# Mutating a minibinder against a Sulfolobaceae PIN domain protein

The target was a PIN domain-containing protein from Sulfolobaceae.

Target sequence: MENDRMGFSRDLKVLVDTNILLYVYDGLDPFNKVLEFLDYKPSFFIHSTVLRELDILFEKNKKGFIISSRIKIARKYLEVYKNLWNLINDYDDLPTDEALIRTALKHNMFIFTNDKELKNDAIKKGIGVLFLQNRSKIIKSLYPI

Starting minibinder: MTPEERARAAAADELLDLLDEAIRTGTPEALARADRFVEENAQYSINEGNPWYVLYRALRRQQ

Predicted complex (target, then binder):
Amino acid sequence: MENDRMGFSRDLKVLVDTNILLYVYDGLDPFNKVLEFLDYKPSFFIHSTVLRELDILFEKNKKGFIISSRIKIARKYLEVYKNLWNLINDYDDLPTDEALIRTALKHNMFIFTNDKELKNDAIKKGIGVLFLQNRSKIIKSLYPI
Amino acid sequence: MTPEERARAAAADELLDLLDEAIRTGTPEALARADRFVEENAQYSINEGNPWYVLYRALRRQQ
Repeated sequence: MENDRMGFSRDLKVLVDTNILLYVYDGLDPFNKVLEFLDYKPSFFIHSTVLRELDILFEKNKKGFIISSRIKIARKYLEVYKNLWNLINDYDDLPTDEALIRTALKHNMFIFTNDKELKNDAIKKGIGVLFLQNRSKIIKSLYPI
Repeated sequence: MTPEERARAAAADELLDLLDEAIRTGTPEALARADRFVEENAQYSINEGNPWYVLYRALRRQQ
């Protein structure tokens, strides 16, 4: 934690996708799952397009009690943990997946997602990916971290 | 939606309301109400892996 000398510190930047946040309703604690997976603290980022996507999903589904609850809990999770993540808004005129890809490339970030298409796209472009494996929600990385 | 799913969602909303009150007021009494709700609902899967428990633990870590 106090190791800021080049040979002793790790600086992983993690960009968290919408589907991971929606898993909080299912009992996932995504920030702490990543912290448990790593022996150091990464920098977490939430993209403005992800926040907009949550807003859009909420408005479309506010009459669906289960669906609106999943979104409310994702939002509250971000509020409670506001000191663990940073807002980023690069490329926010693009669709979420493209914005995430371009942002990750620009800032050398990993993407935390379980969306198969986004994961495959990220891999093709050399972007590191964190994802949850099976129902136990074990985190795996496709690249060294 | 099953009755169990509806009950779980309603309990999550109630816990969220209790947590919002605790955040808004900052009082031990408001937090104690959330503590009691969590304890009284433990037998309905409020333990590790429940969304409302995840949020509750997050809030308690910051107190």

All structures and binding effects here came from computed models of the complex, and none was measured.

## Step 1: A9E+D20E+P51D

A9E+D20E+P51D ranked far worse than the starting design, which served as the reference until a variant beat it. Originally, the binder's Ala9 touched target Phe65, its Asp20 formed a salt bridge with target Lys76, and its Pro51 lay against target Tyr25 and Ile73. The variant had no reliable binding pose. Putting carboxylates at hydrophobic contacts was a plausible cause, since charged groups are costly to remove from water.

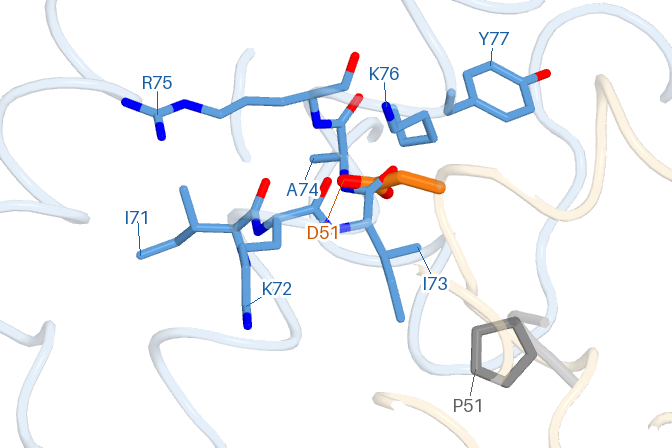
P51D overlaid on the earlier pose near target Lys72, Ile73 and Lys76, with the old side chain gray, the new one orange and target residues blue. Here and below, any dashes link polar atoms that lie close in one sampled model; the discussion ignores those that don't recur across predictions.

## Step 2: L55F+A58M+Q62M

L55F+A58M+Q62M was predicted to be damaging and was dropped. In the reference's third helix, Leu55 nestled against target Ile73, Lys76 and Tyr77, Ala58 met target Val80 and Tyr81, and Gln62 hydrogen-bonded to the backbone of that valine. The variant could not be placed with confidence, perhaps because phenylalanine and methionine overfilled the space at binder positions 55 and 58.

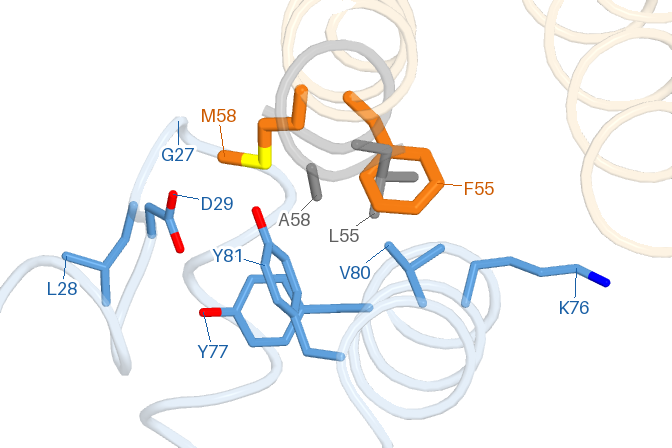
L55F and A58M with target Lys76, Tyr77, Val80 and Tyr81.

## Step 3: A10L+R61T

With A10L+R61T, the modelled interaction got weaker, so the reference stayed. Binder Ala10, in the first helix, had only grazed target Phe65, whereas binder Arg61 had made a salt bridge with target Asp29 and a hydrogen bond to target Tyr81. No dependable pose emerged, but a short, neutral threonine seemed unlikely to replace either bond.

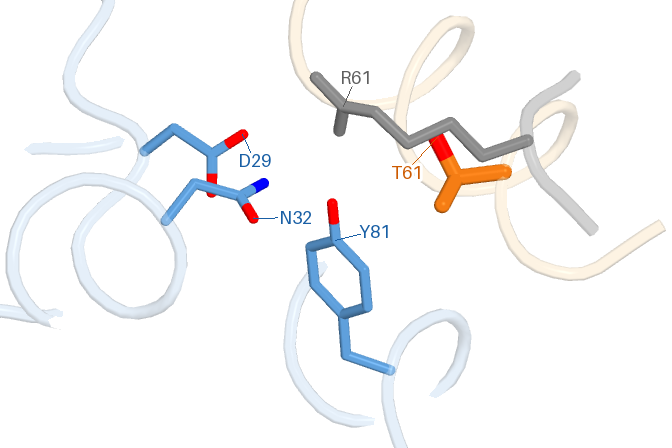
R61T with target Asp29, Asn32 and Tyr81.

## Step 4: D20S+V54K+Q62H

D20S+V54K+Q62H was expected to hurt badly and was not kept. It removed the charge that paired binder Asp20 with target Lys76, and changed the glutamine that bonded to target Val80. It also put a long, charged lysine where binder Val54 had fitted against target Gly27, Asp29 and Tyr77. The resulting pose was uncertain, and any of these changes could have contributed.

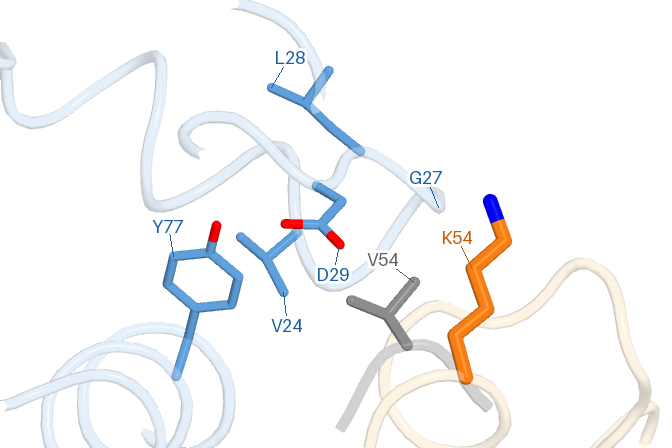
V54K beside target Gly27, Asp29 and Tyr77.

## Step 5: D13R+A58R

D13R+A58R ranked much worse, leaving the reference in place. Binder Asp13 had formed a salt bridge with target Lys72, and binder Ala58 had sat close to target Val80 and Tyr81. The variant lacked a convincing pose. One arginine may have repelled the lysine, while the other may have been too large for an alanine's space.

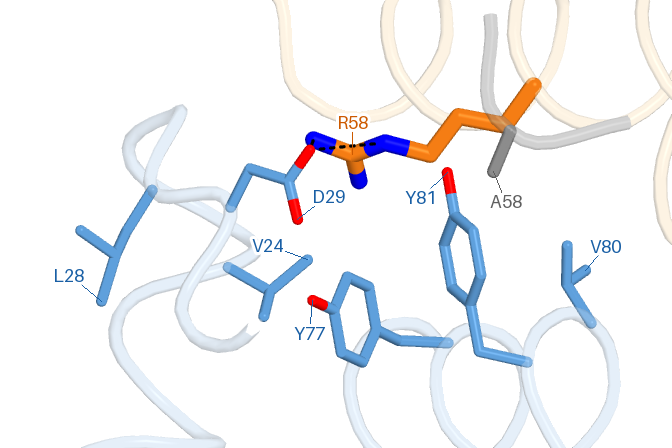
A58R near target Tyr77, Val80 and Tyr81.

## Step 6: D20Y+N50V

The modelled interaction became far weaker with D20Y+N50V, and both mutations were discarded. Binder Asn50, in a loop, had merely brushed target Gly27, while binder Asp20 had paired with target Lys76. Losing that charge pairing was a likely explanation, though the new pose was too uncertain to tell.

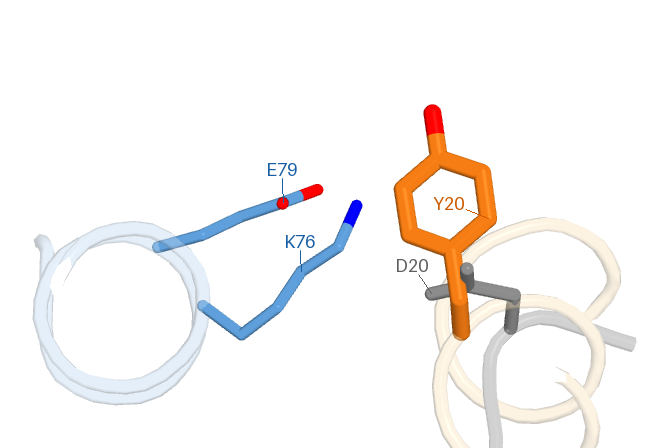
D20Y with target Lys76 and Glu79.

## Step 7: L16W+I46K

L16W+I46K was predicted to be highly advantageous and became the reference. In the binder's first helix, Leu16 had contacted target Ile73 and Lys76. Tryptophan kept these partners and also reached target Lys72. Binder loop position 46 made no consistent contact before or after.

The broad indole ring probably explained the gain, since it can cover both an isoleucine and the hydrocarbon stems of lysines, but L16W was never tried alone. Elsewhere, binder Trp52, Arg61 and Gln62 gained packing against target Ile73, Asn32 and Tyr81, respectively. Binder Gly49 lost its backbone hydrogen bond with target Gly27, and binder Val54 lost touch with target Tyr77.

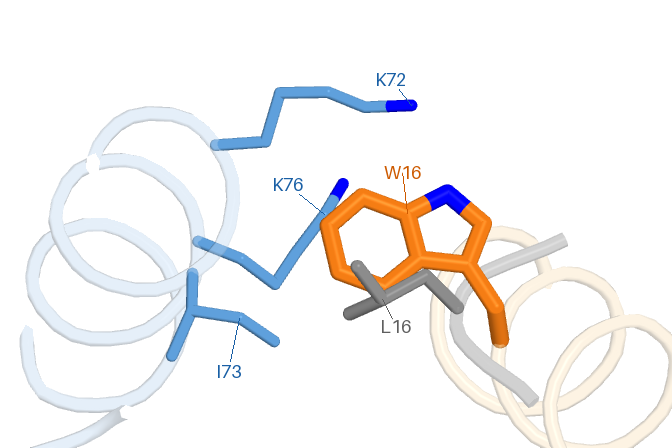
L16W with target Lys72, Ile73 and Lys76.

## Step 8: L55Y+Q62N

L55Y+Q62N ranked far worse than the new reference and was set aside. Binder Leu55 had rested on target Lys76 and Tyr77, and binder Gln62 had reached target Tyr81 and the Val80 backbone. No trustworthy pose remained. As in step 2, an aromatic ring may have fitted poorly at position 55, and the shorter asparagine may have fallen short of its partners.

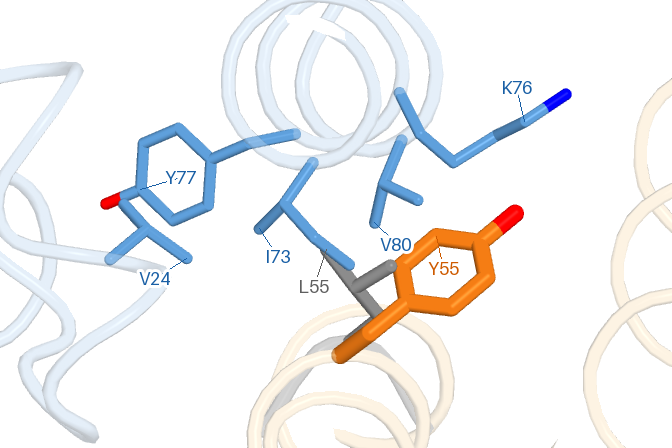
L55Y overlaid on the earlier pose, near target Ile73, Lys76 and Tyr77.

## Step 9: D20N+L55E+R61A

D20N+L55E+R61A was predicted to be severely damaging, and the reference held. The binder gave up the charges behind its salt bridges, from Asp20 to target Lys76 and from Arg61 to target Asp29. It also placed an acid where its Leu55 had met target Lys76 and Tyr77. The variant could not be positioned reliably, plausibly because charge pairing and hydrophobic packing suffered together.

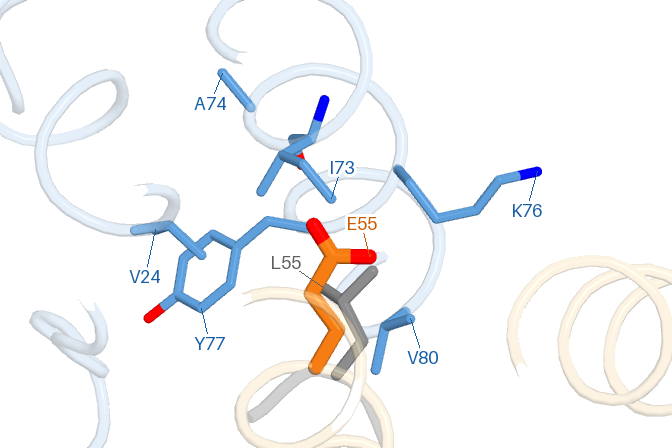
L55E superimposed on the earlier pose, with target Lys76, Tyr77 and Val80.

## Step 10: P51V+V54L

P51V+V54L made the modelled interaction much weaker and was rejected. Binder Pro51 had sat against target Tyr25 and Ile73, and binder Val54 against target Gly27 and Asp29. Both replacements were hydrophobic, yet the pose became uncertain, suggesting that shape mattered. Proline may also have steadied the start of the binder's third helix.

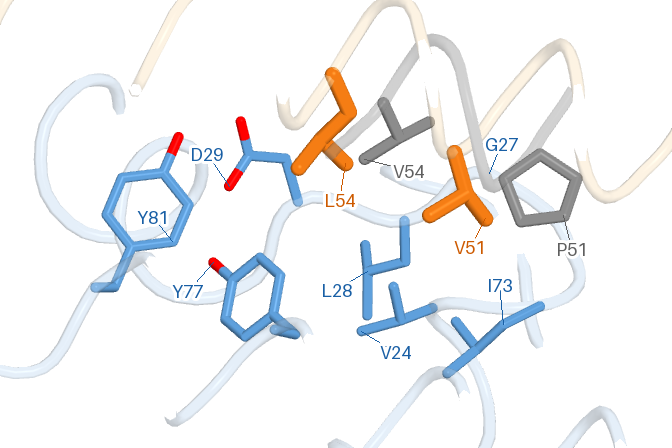
V54L and P51V with target Gly27, Asp29 and Ile73.

## Step 11: P51D+W52M+R61M

P51D+W52M+R61M was expected to hurt greatly and went no further. Binder Pro51 and Trp52 had both touched target Ile73, while binder Arg61 had engaged target Asp29 and Asn32. The prediction gave no clear placement. A charge on the hydrophobic patch and the loss of arginine's salt bridge were both reasonable suspects.

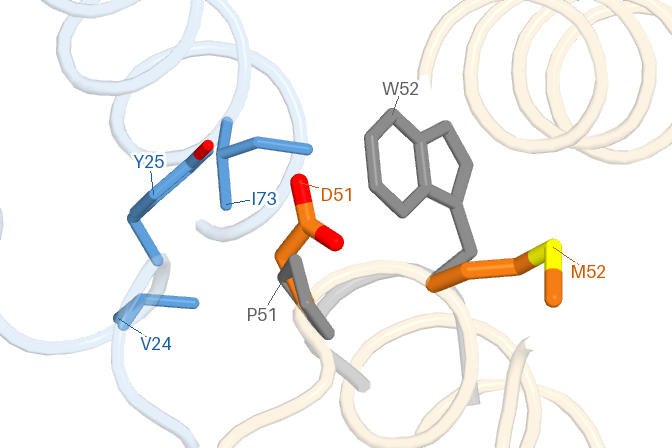
P51D and W52M near target Val24, Tyr25 and Ile73.

## Step 12: S45A+P51E

S45A+P51E ranked far worse, so the reference was unchanged. Ser45, in the binder's second helix, had no lasting contact with the target, which made the loss of Pro51 the likelier cause. Although the new pose was unresolved, glutamate seemed a poor match for the nonpolar surfaces of target Tyr25 and Ile73.

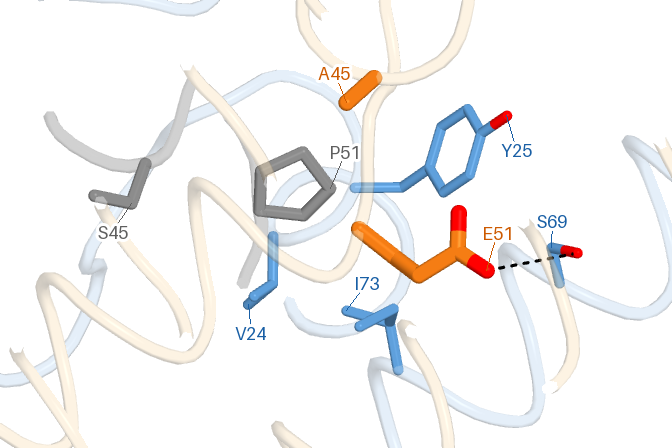
P51E and S45A with target Tyr25, Ser69 and Ile73.

## Step 13: V54A+L55K

V54A+L55K was predicted to be very damaging and was dropped. Binder Val54 had covered target Gly27 and Asp29, and binder Leu55 had leaned on target Lys76 and Tyr77. The variant found no convincing pose. Alanine offered less packing surface, and the new lysine may have been repelled by the target's own.

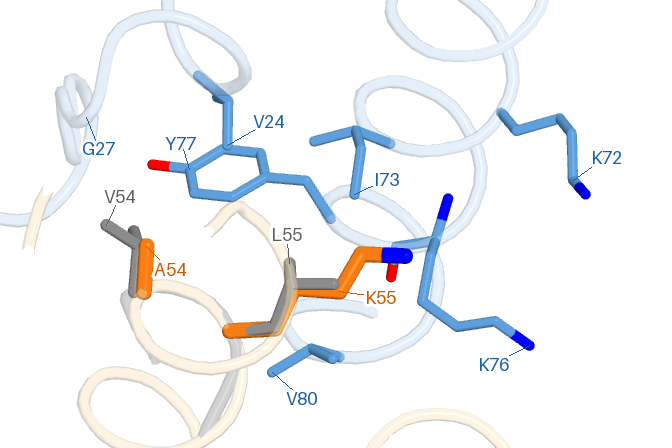
L55K and V54A overlaid on the earlier pose, with target Gly27, Lys76 and Tyr77.

## Step 14: D13E+Q43N+G49D

D13E+Q43N+G49D ranked worse and was not carried forward. Binder Asp13 no longer had a steady target partner in this reference, and glutamate found none either. Binder position 43 likewise stayed out of contact. In the binder's loop, Asp49 skimmed target Tyr25, Asp26 and Gly27, just as glycine had. The contacts did not explain the decline.

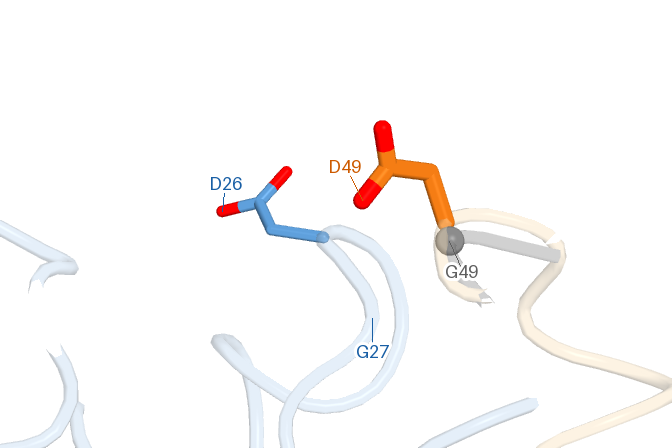
G49D beside target Asp26 and Gly27.

## Step 15: I23V+E48L+W52L

I23V+E48L+W52L was expected to help, and all three mutations entered the reference. In the binder's first helix, Val23 kept isoleucine's contacts with target Glu79 and Val80 but no longer reached Lys76. Binder Leu48 lacked glutamate's faint contact with target Gly27, and binder Leu52 only grazed target Ile73, where tryptophan had packed.

These reduced contacts offered no obvious reason for the gain. Removing binder Glu48 might have eased repulsion from target Asp26 and Asp29, but no variant isolated that change.

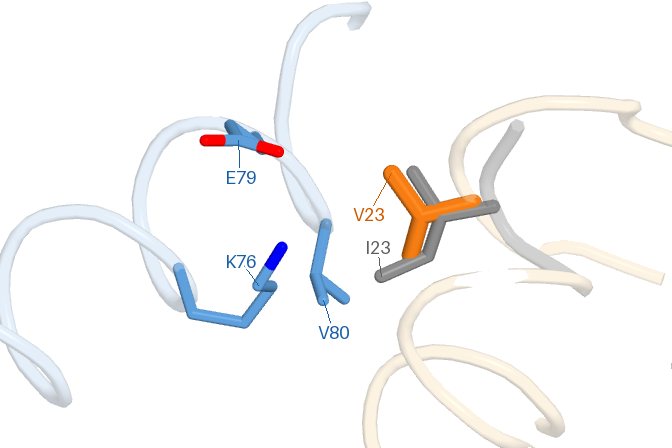
I23V with target Lys76, Glu79 and Val80.

## Step 16: V23Y+L52I+R61Y

The modelled interaction got far weaker with V23Y+L52I+R61Y, so the step 15 design remained the reference. Binder Val23 had met target Glu79 and Val80, binder Leu52 had brushed target Ile73, and binder Arg61 had bonded to target Asp29 and Tyr81. No reliable pose was found. Tyrosine may have crowded position 23, and it could not supply arginine's positive charge at 61.

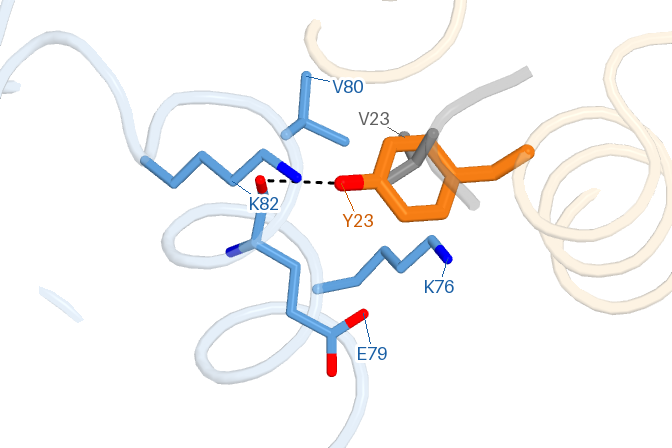
V23Y near target Glu79, Val80 and Lys82.

## Step 17: P51D+L55E

P51D+L55E ranked much worse and was discarded. Acids replaced the binder's Pro51, which had faced target Tyr25 and Ile73, and its Leu55, which had faced target Lys76 and Tyr77. The binder's placement became doubtful, as in every earlier variant carrying either mutation. That pattern suggested that this stretch needed to stay nonpolar, even with a target lysine nearby.

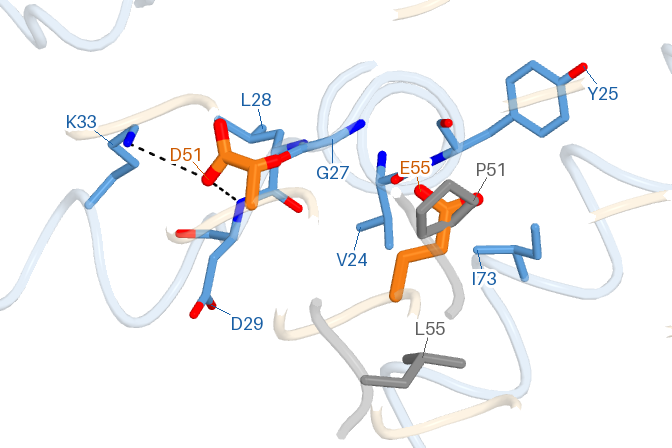
L55E and P51D with target Tyr25, Asp29, Lys33 and Ile73.

## Step 18: L55P+R61L+Q62M

L55P+R61L+Q62M was predicted to be strongly damaging, and the reference stood. All three sites lay on the binder's third helix, where Leu55 had contacted target Lys76 and Tyr77, Arg61 had paired with target Asp29, and Gln62 had bonded to target Val80. The new pose was unreliable. A mid-helix proline probably disrupted the backbone, and leucine could not preserve the salt bridge.

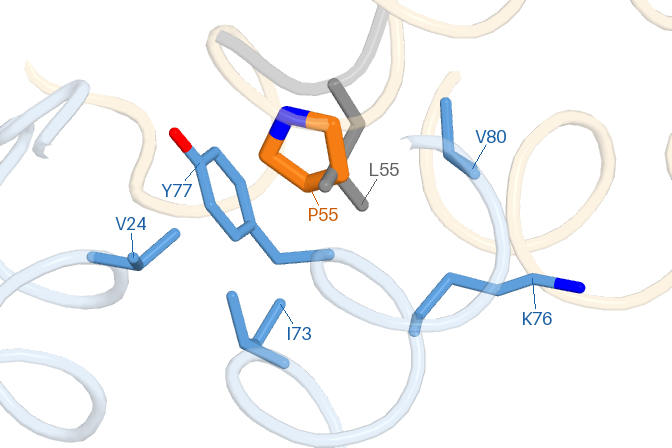
L55P with target Ile73, Lys76 and Tyr77.

## Step 19: S45V+Q62M

With S45V+Q62M, the modelled interaction got stronger, and the variant became the reference. Binder Met62 gave up glutamine's hydrogen bond to the target Val80 backbone, but stayed against Tyr81 and reached Asn83. Binder Arg61 gained a hydrogen bond to target Asn32, while binder position 45 still had no steady contact.

Methionine's flexible, nonpolar chain may have suited this edge of the site, though an indirect effect of Val45 was also possible. Q62M had appeared in steps 2 and 18 as well, where its companion mutations probably caused the damage.

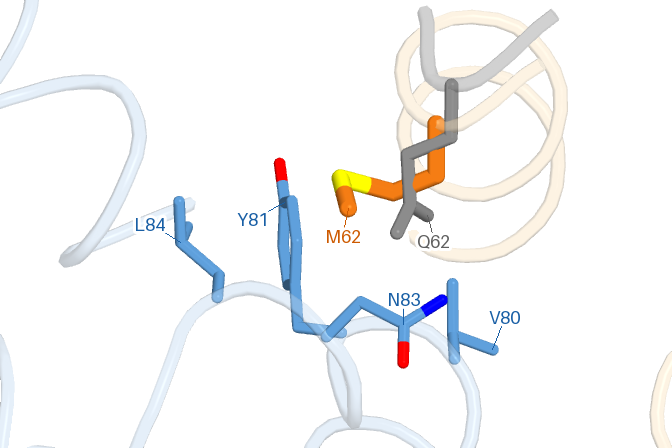
Q62M with target Val80, Tyr81, Asn83 and Leu84.

## The final design

The best design overall carried L16W+I23V+S45V+I46K+E48L+W52L+Q62M and ranked far better than the start, with a confidently predicted interface.

Final sequence: MTPEERARAAAADELWDLLDEAVRTGTPEALARADRFVEENAQYVKNLGNPLYVLYRALRRMQ

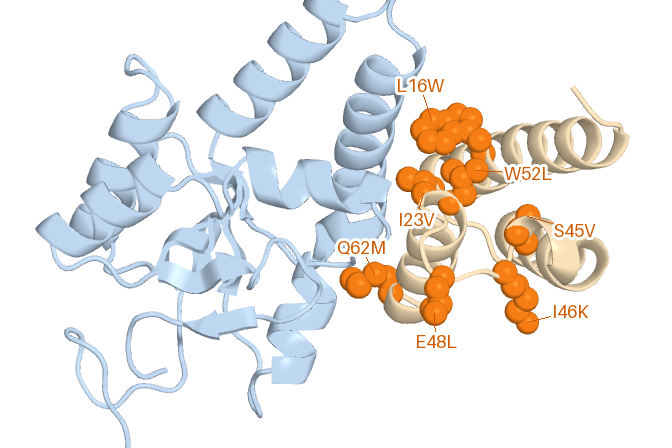
The whole final complex, with the target pale blue, the binder pale orange and side chains that differ from the start as orange spheres.

## What this target wants from a binder

Because mutations always came in groups, the preferences at single positions were inferred.

On the binder's first helix, the predictions favored a large aromatic at 16, with tryptophan spanning target Lys72, Ile73 and Lys76. They also favored aspartate at 20 to pair with target Lys76, and a compact hydrophobic residue at 23 against target Glu79 and Val80.

On the third helix, they favored modest nonpolar side chains: Pro51 against target Tyr25 and Ile73, Val54 against target Gly27 and Asp29, Leu55 against target Lys76 and Tyr77, Ala58 against target Tyr81, and the never-varied Leu59 against target Val80. Toward that helix's end, they favored Arg61 for bonding to target Asp29, Asn32 and Tyr81, and Met62 for packing against target Tyr81 and Asn83.

The predictions argued against charge at binder positions 51, 54, 55 or 58, extra bulk at 23, 54, 55 or 58, and proline in mid-helix. Every variant that replaced binder Asp20, Pro51, Leu55 or Arg61 ranked worse, so the modelled results favored keeping those residues.